# An antibody Fv against a Bacteroides acyl carrier protein

The target was an acyl carrier protein from Bacteroides, one of the small, acidic proteins that hold growing acyl chains during biosynthesis. The site combined a largely hydrophobic helical face with neighbouring loops and short helices rich in glutamate.

Target sequence: MTDIKEFVTEYIQREYTVPEDVDIMTLNYIEAGYIDSMAFIQFISTIEDEYDIEFEVEDIENPKLRIVGKLIDFIQAKIDEQH

Starting Fv: VH: QVQLQESGPGLVKPSETLSLTCTVSGGSVSVDLSHLGWIRQPPGKGLEWIGSIRASGRTYYNPSLKSRVTISVDTSKNQFSLKMNSMTAADTAVYYCARIDLVVINLPGITASRKIEYWGQGTLVTVSS VL: QSALTQPPSVSGAPGQRVAISCTGSSAKVRAVKYVHWYQQLPRTAPKLLIYGNSNRPSGVPDRFSGSQSGTSASLVITGLQPEDEADYFCQSLDGSGEGQVFGTGTKVTVL

The two are predicted to dock like this:
């Protein structure tokens, strides 16, 4: 199981160009335009596979999932809840 | 192309248990973010969601039916199943299996729903003595 | 507890426009916010016609369109054709967010 921060930040940096002066942990990667709805679904699916967790619609709509640092915390909470 | 097909008895006696199986072909029961669901329609009437299951085994049930419904998945057979106890004449319906997929609507703030694009042909189950 | 109400029937002549409403209670505004529509031809399974209020799957003619405003969603069929005679259902999430609720259904008759 890959470190959550490493997995999430590397995925976003690999798939999208993030400016050097951006603090990635505070980045809203949805509103910044780095990811559309299809890419978002694929990203969430990849997280589900990596950590063996399941997101519900209410989770998908949670504002925390849009900000990198909060998404990392959210993933950890899901792991703790479902494992 | 994904196909779903229901199988099971078309006739059930009152008070007995309905048992139906859905076989998935052209795709897997293990699709990320998707649910596998059962929906019924009494003749000449509307659609009623019975319940859903994820490939992990996590289930969601219609509260009005929850006390007598069990849904299960067998990933090795690429199948999922419905059991409904204590059948009555009111349970006579066409039973559909379906795949229920996540839809993300990219608006200010992410919003999501579920659509049902893949349906089985349906199987009529009659409850009669 | 019927969360989504549709008119029982609507009718139109070939070439005309018909509209089908799908209305939630004011307490369930979220239930009608993202609505999907299904066409059901006689003795067949429902077919996804519109999803997310206004999106058409591949193969659905552009004479079918959808919209949402307030507590109501609408399916519009323009250029009505004889093959459009069917039952139409709206669907959305239930209060739990993971269950499904279907509308009461609308029979479209082509005169």
């Amino acid at each position: 199981m890959t470190d959550i921060k490493e997995f999430v930040t590397e995925y976003i940096q690999r798939e999208y160009t993030v400016p050097e002066d951006v603090d990635i942990m505070t980045l809203n990667y949805i509103e910044a335009g780095y990811i559309d709805s299809m890419a978002f679904i694929q990203f969430i699916s990849t997280i589900e596979d990596e950590y063996d967790i399941e997101f519900e619609v209410e989770d998908i709509e949670n504002p925390k999932l849009r900000i990198v640092g909060k998404l990392i915390d959210f993933i950890q909470a899901k792991i703790d809840e479902q494992h | 192309q994904v196909q779903l097909q229901e199988s099971g008895p078309g006739l059930v006696k009152p008070s007995e248990t309905l048992s139906l199986t859905c076989t998935v072909s052209g795709g897997s029961v293990s699709v990320d973010l998707s649910h596998l669901g059962w929906i019924r329609q009494p003749p000449g009437k509307g659609l009623e969601w019975i319940g859903s299951i994820r490939a992990s085994g996590r289930t969601y049930y219609n509260p009005s039916l929850k006390s007598r419904v069990t849904i299960s998945v067998d990933t090795s057979k690429n199948q999922f199943s419905l059991k409904m106890n204590s059948m009555t004449a009111a349970d006579t319906a066409v039973y559909y299996c379906a795949r229920i997929d996540l839809v993300v609507i990219n608006l200010p703030g992410i919003t999501a729903s579920r659509k049902i694009e893949y349906w089985g042909q349906g199987t009529l189950v009659t409850v009669s003595s | 507890q019927s969360a989504l109400t549709q008119p029982p029937s609507v009718s139109g002549a070939p070439g005309q426009r018909v509209a089908i409403s799908c209305t939630g209670s004011s307490a369930k505004v979220r239930a009608v916010k993202y609505v999907h529509w299904y066409q059901q031809l006689p003795r067949t399974a429902p077919k996804l016609l519109i999803y997310g209020n206004s999106n058409r799957p591949s193969g659905v003619p552009d004479r079918f369109s959808g919209s949402q405003s307030g507590t109501s969603a609408s399916l519009v069929i323009t250029g009505l054709q004889p093959e459009d005679e069917a039952d139409y259902f709206c669907q959305s999430l239930d209060g739990s967010g993971e269950g499904q609720v279907f509308g009461t259904g609308t029979k479209v008759t082509v005169l």

Nothing here was measured; all structures and binding effects were computational predictions. Binder residues carry H: or L: for the heavy or light chain, and target residues have no prefix. Numbering runs sequentially along each chain rather than following an antibody scheme.

## The heavy-chain loops and the centre of the site

Round 1 swapped H:arginine 54 to alanine and H:alanine 112 to aspartate. The arginine had formed salt bridges with Glu48 and Glu54 and hydrogen-bonded to the Phe55 backbone, while the alanine lay against Ile60 and bonded through its backbone to Glu61. The variant's predicted binding fell far below that of the running best, then the starting design. It could not be placed reliably on the target. Removing a positive charge and adding a negative one probably both suited this acidic surface poorly, though their effects were not separated.

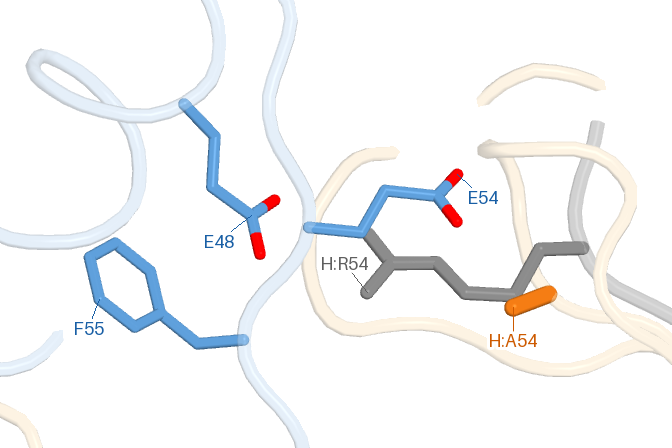
H:Arg54 to alanine, overlaid on the earlier pose beside Glu48, Glu54 and Phe55, with the old side chain gray, the new one orange and target residues blue. Here and below, any dashes link polar atoms that lie close in one sampled model; the text follows the consensus of the predictions, so the two can differ.

Round 2 swapped H:aspartate 32 to proline and H:isoleucine 110 to leucine. The aspartate had hydrogen-bonded to Ser45 but sat near the like charges of Glu48 and Asp49; the isoleucine touched Ile30, Phe40, Ile60 and Arg66. This binder was predicted to engage the target more tightly, and became the running best. H:Pro32 rested on Ser45, and H:Leu110 kept Ile30, Phe40 and Arg66. Relief of charge repulsion and a stiffer CDR-H1 were plausible reasons, but the leucine may also have contributed.

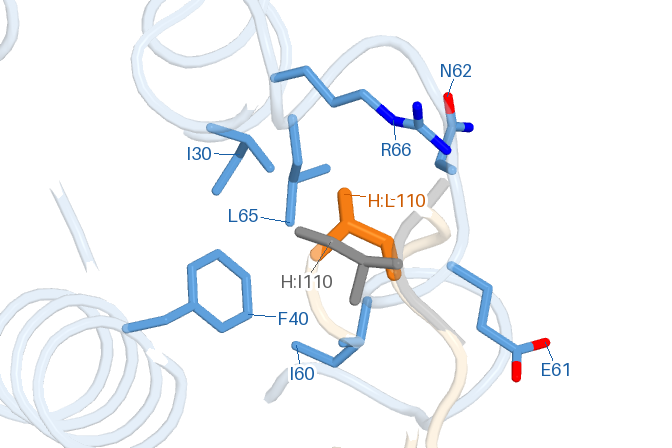
H:Ile110 to leucine, with Ile30, Phe40, Ile60, Leu65 and Arg66.

## The acidic rim

Round 3 swapped H:threonine 111, which only grazed Glu61, to arginine. Set against the running best, its computed binding was equivalent, and it was not kept. The arginine formed a salt bridge with Glu61, but H:Leu107 lost Ile35 and Phe40, perhaps offsetting any gain.

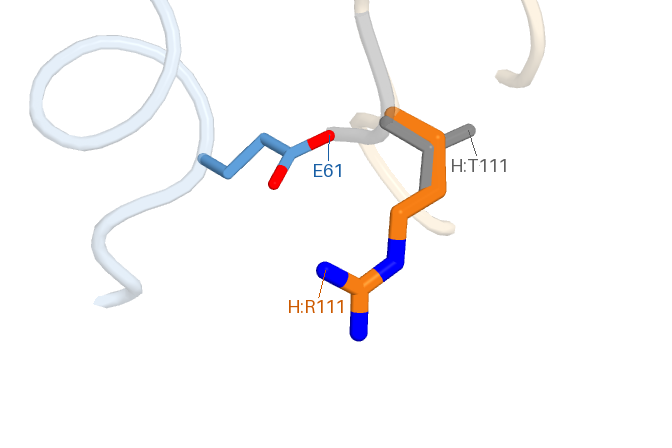
H:Thr111 to arginine, with Glu61.

Round 4 swapped H:alanine 55 to asparagine and H:serine 56 to arginine. The alanine had brushed Glu54, and the serine had hydrogen-bonded to it. So edited, the binder was expected to bind about as strongly as the running best, which stood. H:Asn55 stayed peripheral, and H:Arg56 paired with Asp49 and Asp52, while H:Arg54 lost its bridge to Glu54. The new charge seemed to rearrange the ion pairs without net benefit.

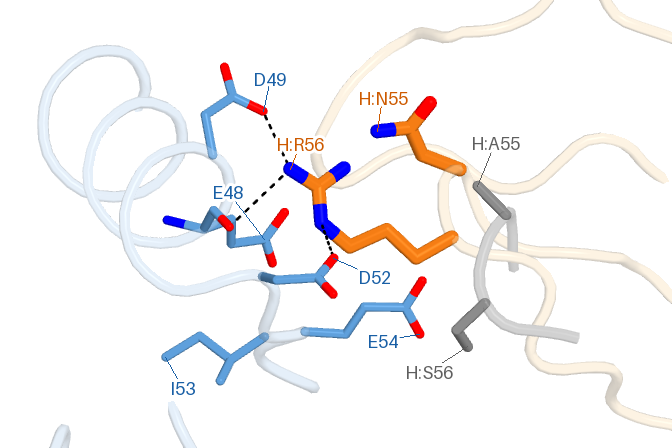
H:Ser56 to arginine and H:Ala55 to asparagine, with Glu48, Asp49, Asp52 and Glu54.

Round 5 swapped L:arginine 30 to glutamate. The arginine had paired with Glu61 in the starting design but had no persistent contact in the running best. Predicted affinity was matched, and the swap was dropped. The glutamate also stayed clear of the target, which probably explains why the charge reversal was tolerated.

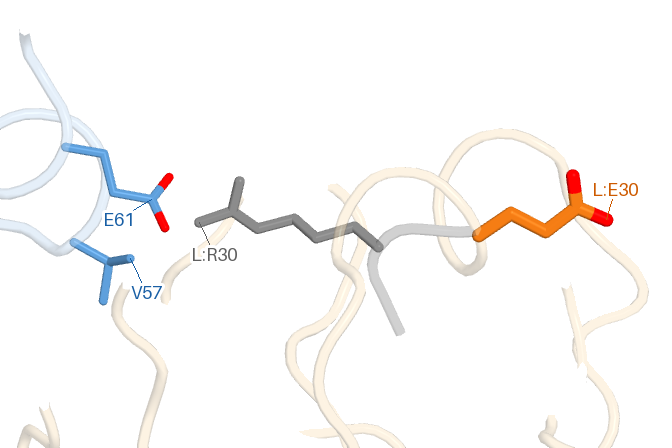
L:Arg30 to glutamate, with Val57 and Glu61.

Round 6 swapped H:arginine 58, then salt-bridged to Glu54, to leucine. The variant's modelled binding paralleled the running best, which was retained. The leucine lay against Glu54 without an ion pair. This arginine's partners varied between models, suggesting a mobile, dispensable bridge.

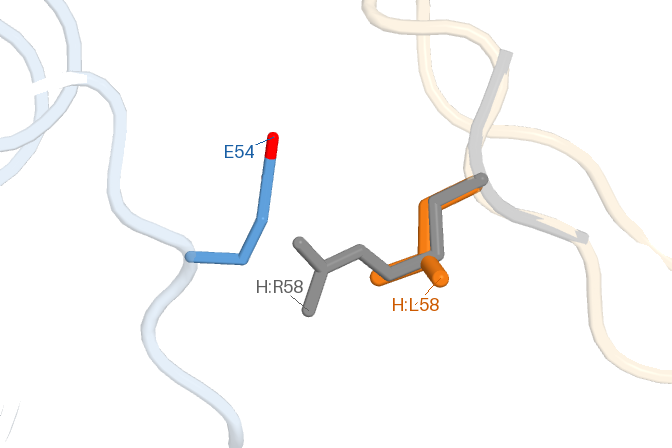
H:Arg58 to leucine beside Glu54, with the earlier binder overlaid on the new pose.

Round 7 swapped H:serine 56 to aspartate and L:glutamate 98 to methionine. The serine had hydrogen-bonded to Glu54; the glutamate lay against Glu56, despite their like charges, and bonded to the Val57 backbone. This binder was predicted to engage the target far less tightly than the running best. H:Asp56 now faced the negative Glu54, L:Met98 touched Glu56 without the backbone bond, and H:Arg54 lost Glu48 and Phe55. Repulsion at position 56 would fit the earlier tolerance of arginine there, but the methionine could have shared the blame.

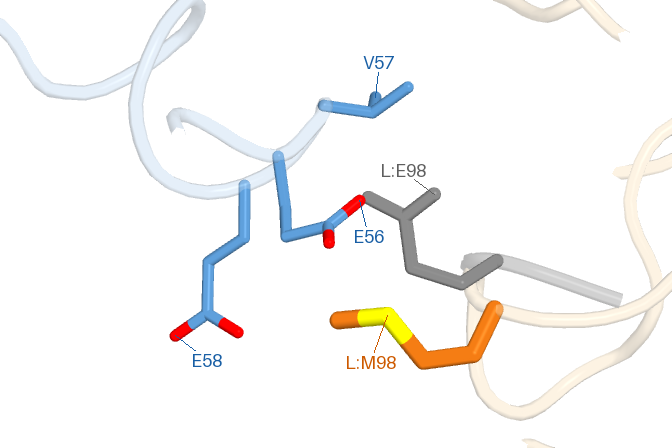
L:Glu98 to methionine, with Glu56, Val57 and Glu58.

## CDR-H3 and the surface around Phe40

Round 8 swapped H:valine 104 to serine and H:leucine 107 to histidine. The valine had covered Ser37, Phe40 and Ile41, and the leucine Ile30, Ile35, Asp36, Ser37 and Phe40. The variant's computed binding was judged worse than the running best's. H:Ser104 retained only Ile41, H:His107 made no lasting contact, and the H:Pro108 backbone lost its bond to Arg66. Together, the polar replacements apparently uncovered the hydrophobic patch.

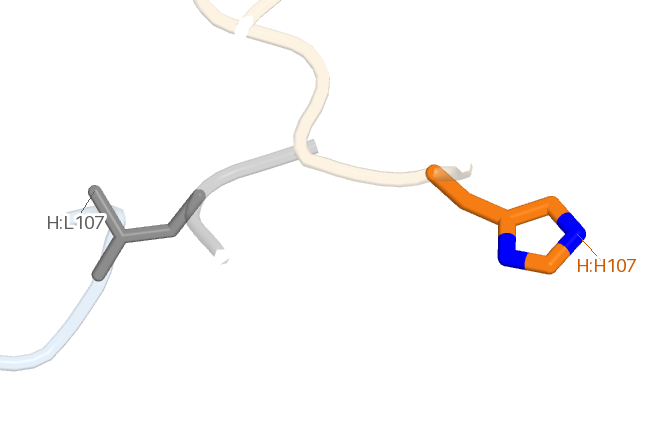
H:Leu107 to histidine, with the earlier binder overlaid on the new pose and no target residue near enough to draw.

Round 9 swapped H:valine 104, on Ser37, Phe40 and Ile41, to isoleucine. With this swap the binder was expected to bind more strongly, and it became the running best. The isoleucine touched the same residues, while H:Leu102 shifted from Val57 to Ile41 and H:Arg114 met Val57. The extra carbon probably filled the space against the helix more completely while preserving the branched shape.

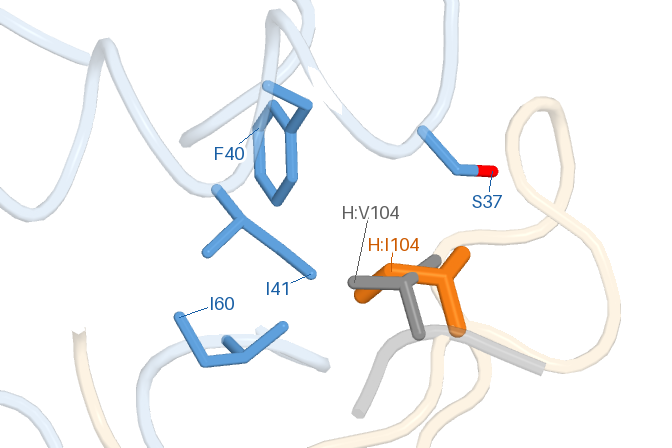
H:Val104 to isoleucine, with Ser37, Phe40, Ile41 and Ile60.

Round 10 swapped H:proline 108 to leucine and H:lysine 115 to asparagine. The proline's backbone had bonded to Arg66, and the lysine had no regular partner. Predicted affinity matched the running best, so neither was kept. H:Leu108 preserved the bond and reached Ile30 and Glu31, while H:Asn115 remained unengaged. The added contacts were presumably too peripheral to matter.

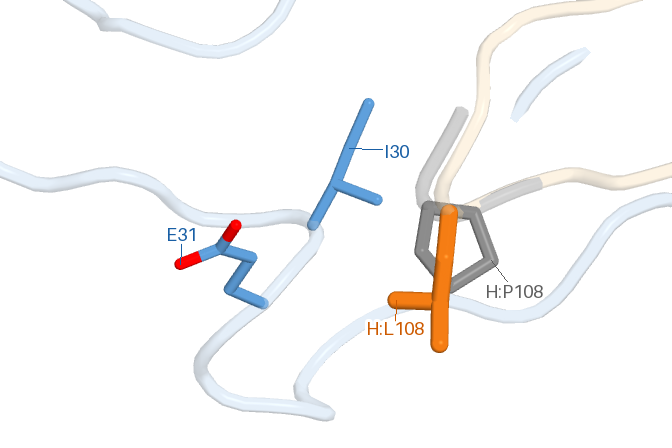
H:Pro108 to leucine, with Ile30 and Glu31.

Round 11 swapped H:threonine 111, still just brushing Glu61, to arginine, now alongside H:Ile104. The variant's modelled binding paralleled the running best, and it was set aside. This time the arginine only skimmed Glu61, suggesting that the earlier salt bridge was not a dependable feature.

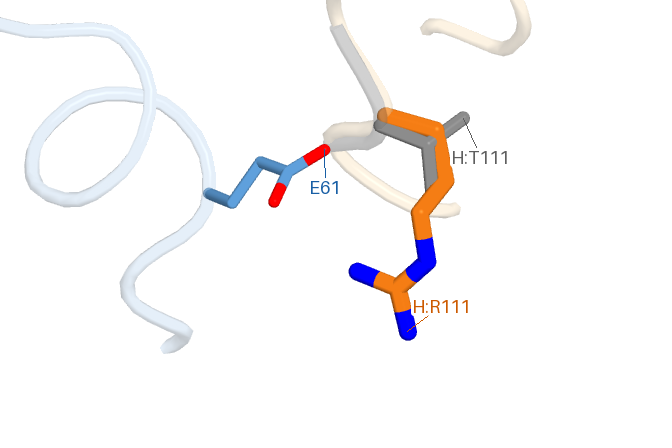
H:Thr111 to arginine, beside Glu61.

Round 12 swapped H:isoleucine 104 to threonine and H:leucine 110 to valine. The isoleucine had covered Ser37, Phe40 and Ile41, and the leucine Ile30, Phe40, Glu61, Leu65 and Arg66. This binder was predicted to engage less tightly than the running best. H:Thr104 held only Ile41, H:Val110 no longer reached Glu61 or Leu65, and H:Leu107 lost Ile35 and Phe40. Smaller side chains, one of them polar, probably loosened the whole cluster.

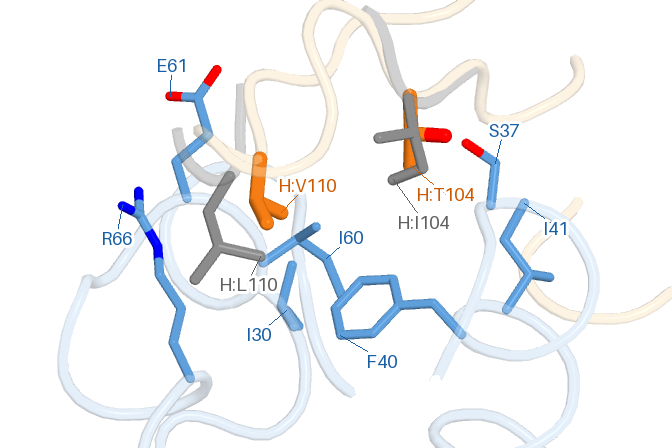
H:Leu110 to valine and H:Ile104 to threonine, with Ile30, Ser37, Phe40, Ile41, Glu61 and Arg66.

Round 13 swapped H:proline 108, backbone-bonded to Arg66, to leucine on its own. Its computed binding was judged equivalent, and the running best stood. The leucine again reached Ile30 and Glu31 and kept the bond, which suggested that the backbone mattered more here than the side chain.

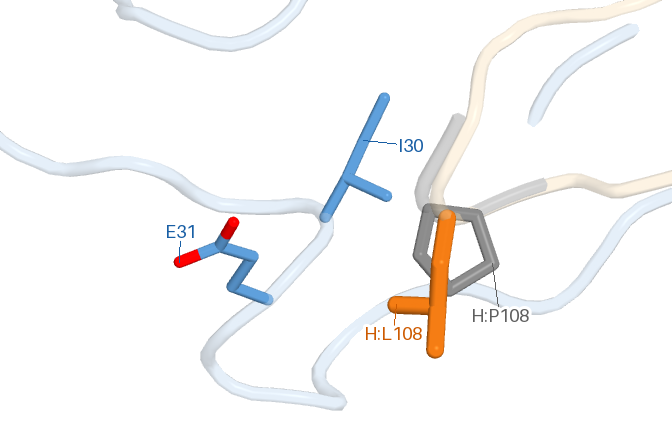
H:Pro108 to leucine, beside Ile30 and Glu31.

## CDR-H1 and the glutamates flanking the helix

Round 14 swapped H:serine 30, which had no sustained target contact, to asparagine. The edited binder was expected to bind about as strongly as the running best and was not adopted. The asparagine likewise found no partner, presumably lying outside the interface.

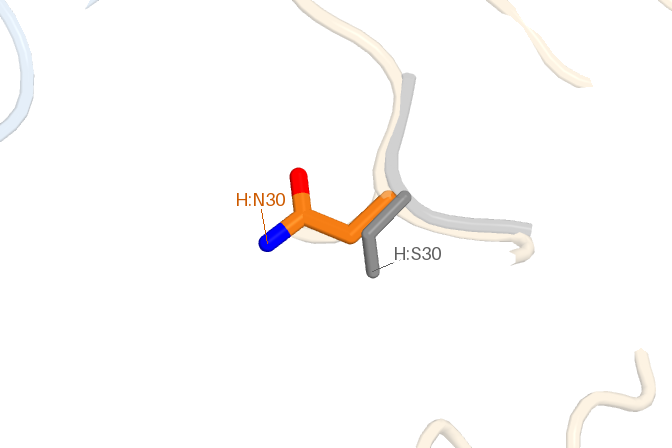
H:Ser30 to asparagine, with no target residue within drawing range.

Round 15 swapped H:threonine 111, at the margin of Glu61, to arginine, and L:alanine 31, which had no stable contact, to aspartate. Predicted affinity was level with the running best, which stayed. The arginine again only grazed Glu61, and L:Asp31 remained off the target, so added negative charge seemed harmless at that distance.

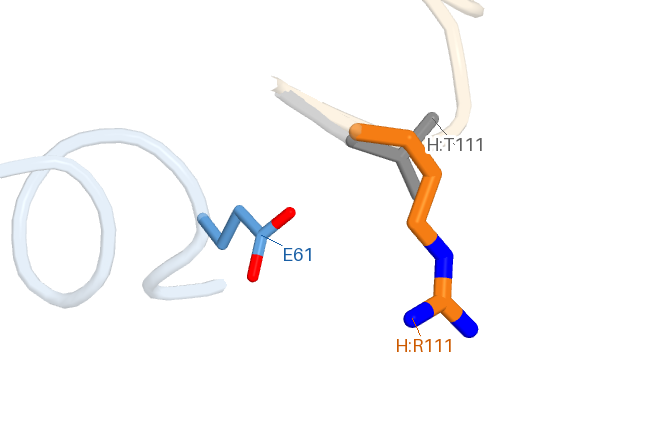
H:Thr111 to arginine, next to Glu61.

Round 16 swapped H:arginine 54 to leucine. The arginine had bridged Glu48 and Glu54 and bonded to the Phe55 backbone. The variant's predicted binding underperformed the running best. The leucine touched Glu54 but could make none of those polar bonds. In keeping with round 1, this single swap pointed to the arginine's charged, hydrogen-bonding head as an anchor.

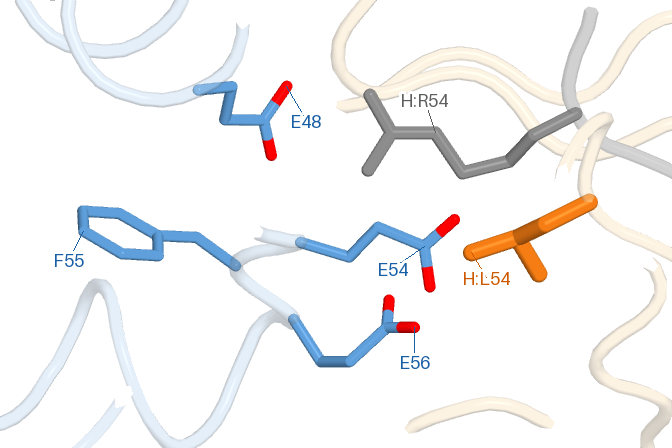
H:Arg54 to leucine, with Glu48, Glu54, Phe55 and Glu56.

Round 17 swapped H:leucine 33, which lay along Ile41, Ile44, Ser45 and Glu48, to histidine. This binder was modelled as engaging less tightly than the running best. The histidine kept Ile44, hydrogen-bonded to Glu48 and reached Phe55, but gave up Ile41 and Ser45. The new bond apparently did not repay the lost aliphatic fit.

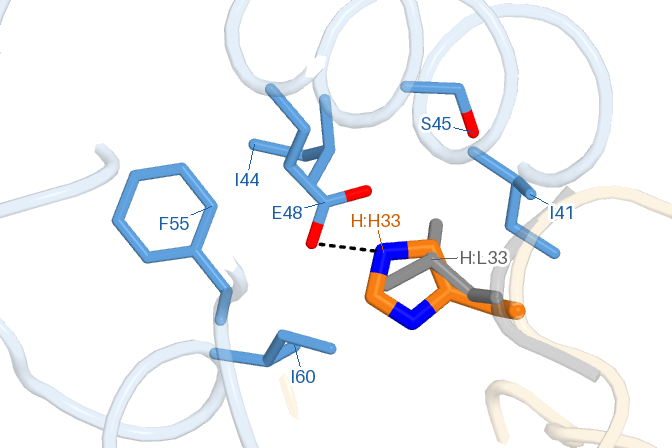
H:Leu33 to histidine, with Ile41, Ile44, Ser45, Glu48 and Phe55.

Round 18 swapped H:proline 32, resting on Ser45, to valine. Against the running best, its computed binding was judged worse. The valine still touched Ser45. H:Leu33 lost that residue, but had also done so in rounds with unchanged outcomes, so the contacts did not explain the drop. Proline's restraint on the loop may have mattered.

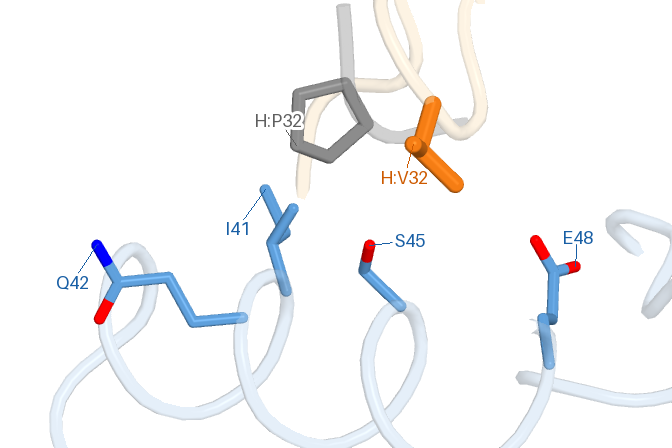
H:Pro32 to valine, with Ile41, Gln42, Ser45 and Glu48.

## The complex as a whole

The best design overall came from round 9 and carried H:Pro32, H:Ile104 and H:Leu110. It was predicted to bind better than the start, with a confidently modelled interface.

Final Fv: VH: QVQLQESGPGLVKPSETLSLTCTVSGGSVSVPLSHLGWIRQPPGKGLEWIGSIRASGRTYYNPSLKSRVTISVDTSKNQFSLKMNSMTAADTAVYYCARIDLVIINLPGLTASRKIEYWGQGTLVTVSS VL: QSALTQPPSVSGAPGQRVAISCTGSSAKVRAVKYVHWYQQLPRTAPKLLIYGNSNRPSGVPDRFSGSQSGTSASLVITGLQPEDEADYFCQSLDGSGEGQVFGTGTKVTVL

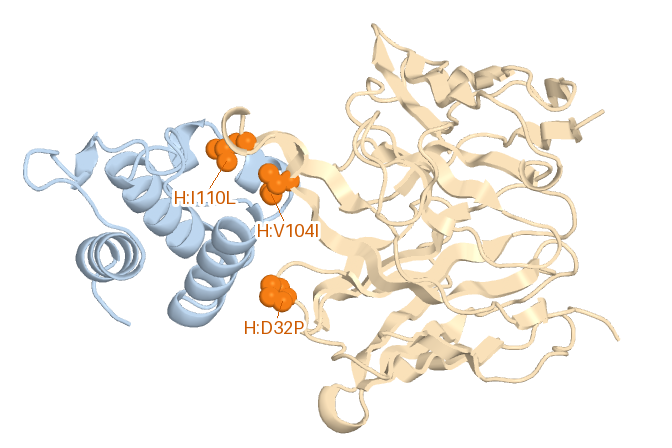
The final complex, with the target pale blue, the binder pale orange and side chains that differ from the start as orange spheres.

The predictions favored substantial aliphatic side chains over the target's hydrophobic face: H:Ile104 on Phe40 and Ile41, H:Leu107 and H:Leu110 around Ile30 and Phe40, and H:Leu33 along Ile41 and Ile44. The evidence for positions 107 and 110 came only from paired swaps. They also favored proline at H:32, and arginine at H:54 to join Glu48, Glu54 and the Phe55 backbone. Extra arginines on the rim brought no predicted gain, and swaps outside the interface made little difference. The models argued against smaller or polar residues in the hydrophobic cluster, against removing H:Arg54 and, less directly, against placing acidic side chains right beside Glu48, Glu54 or Glu61.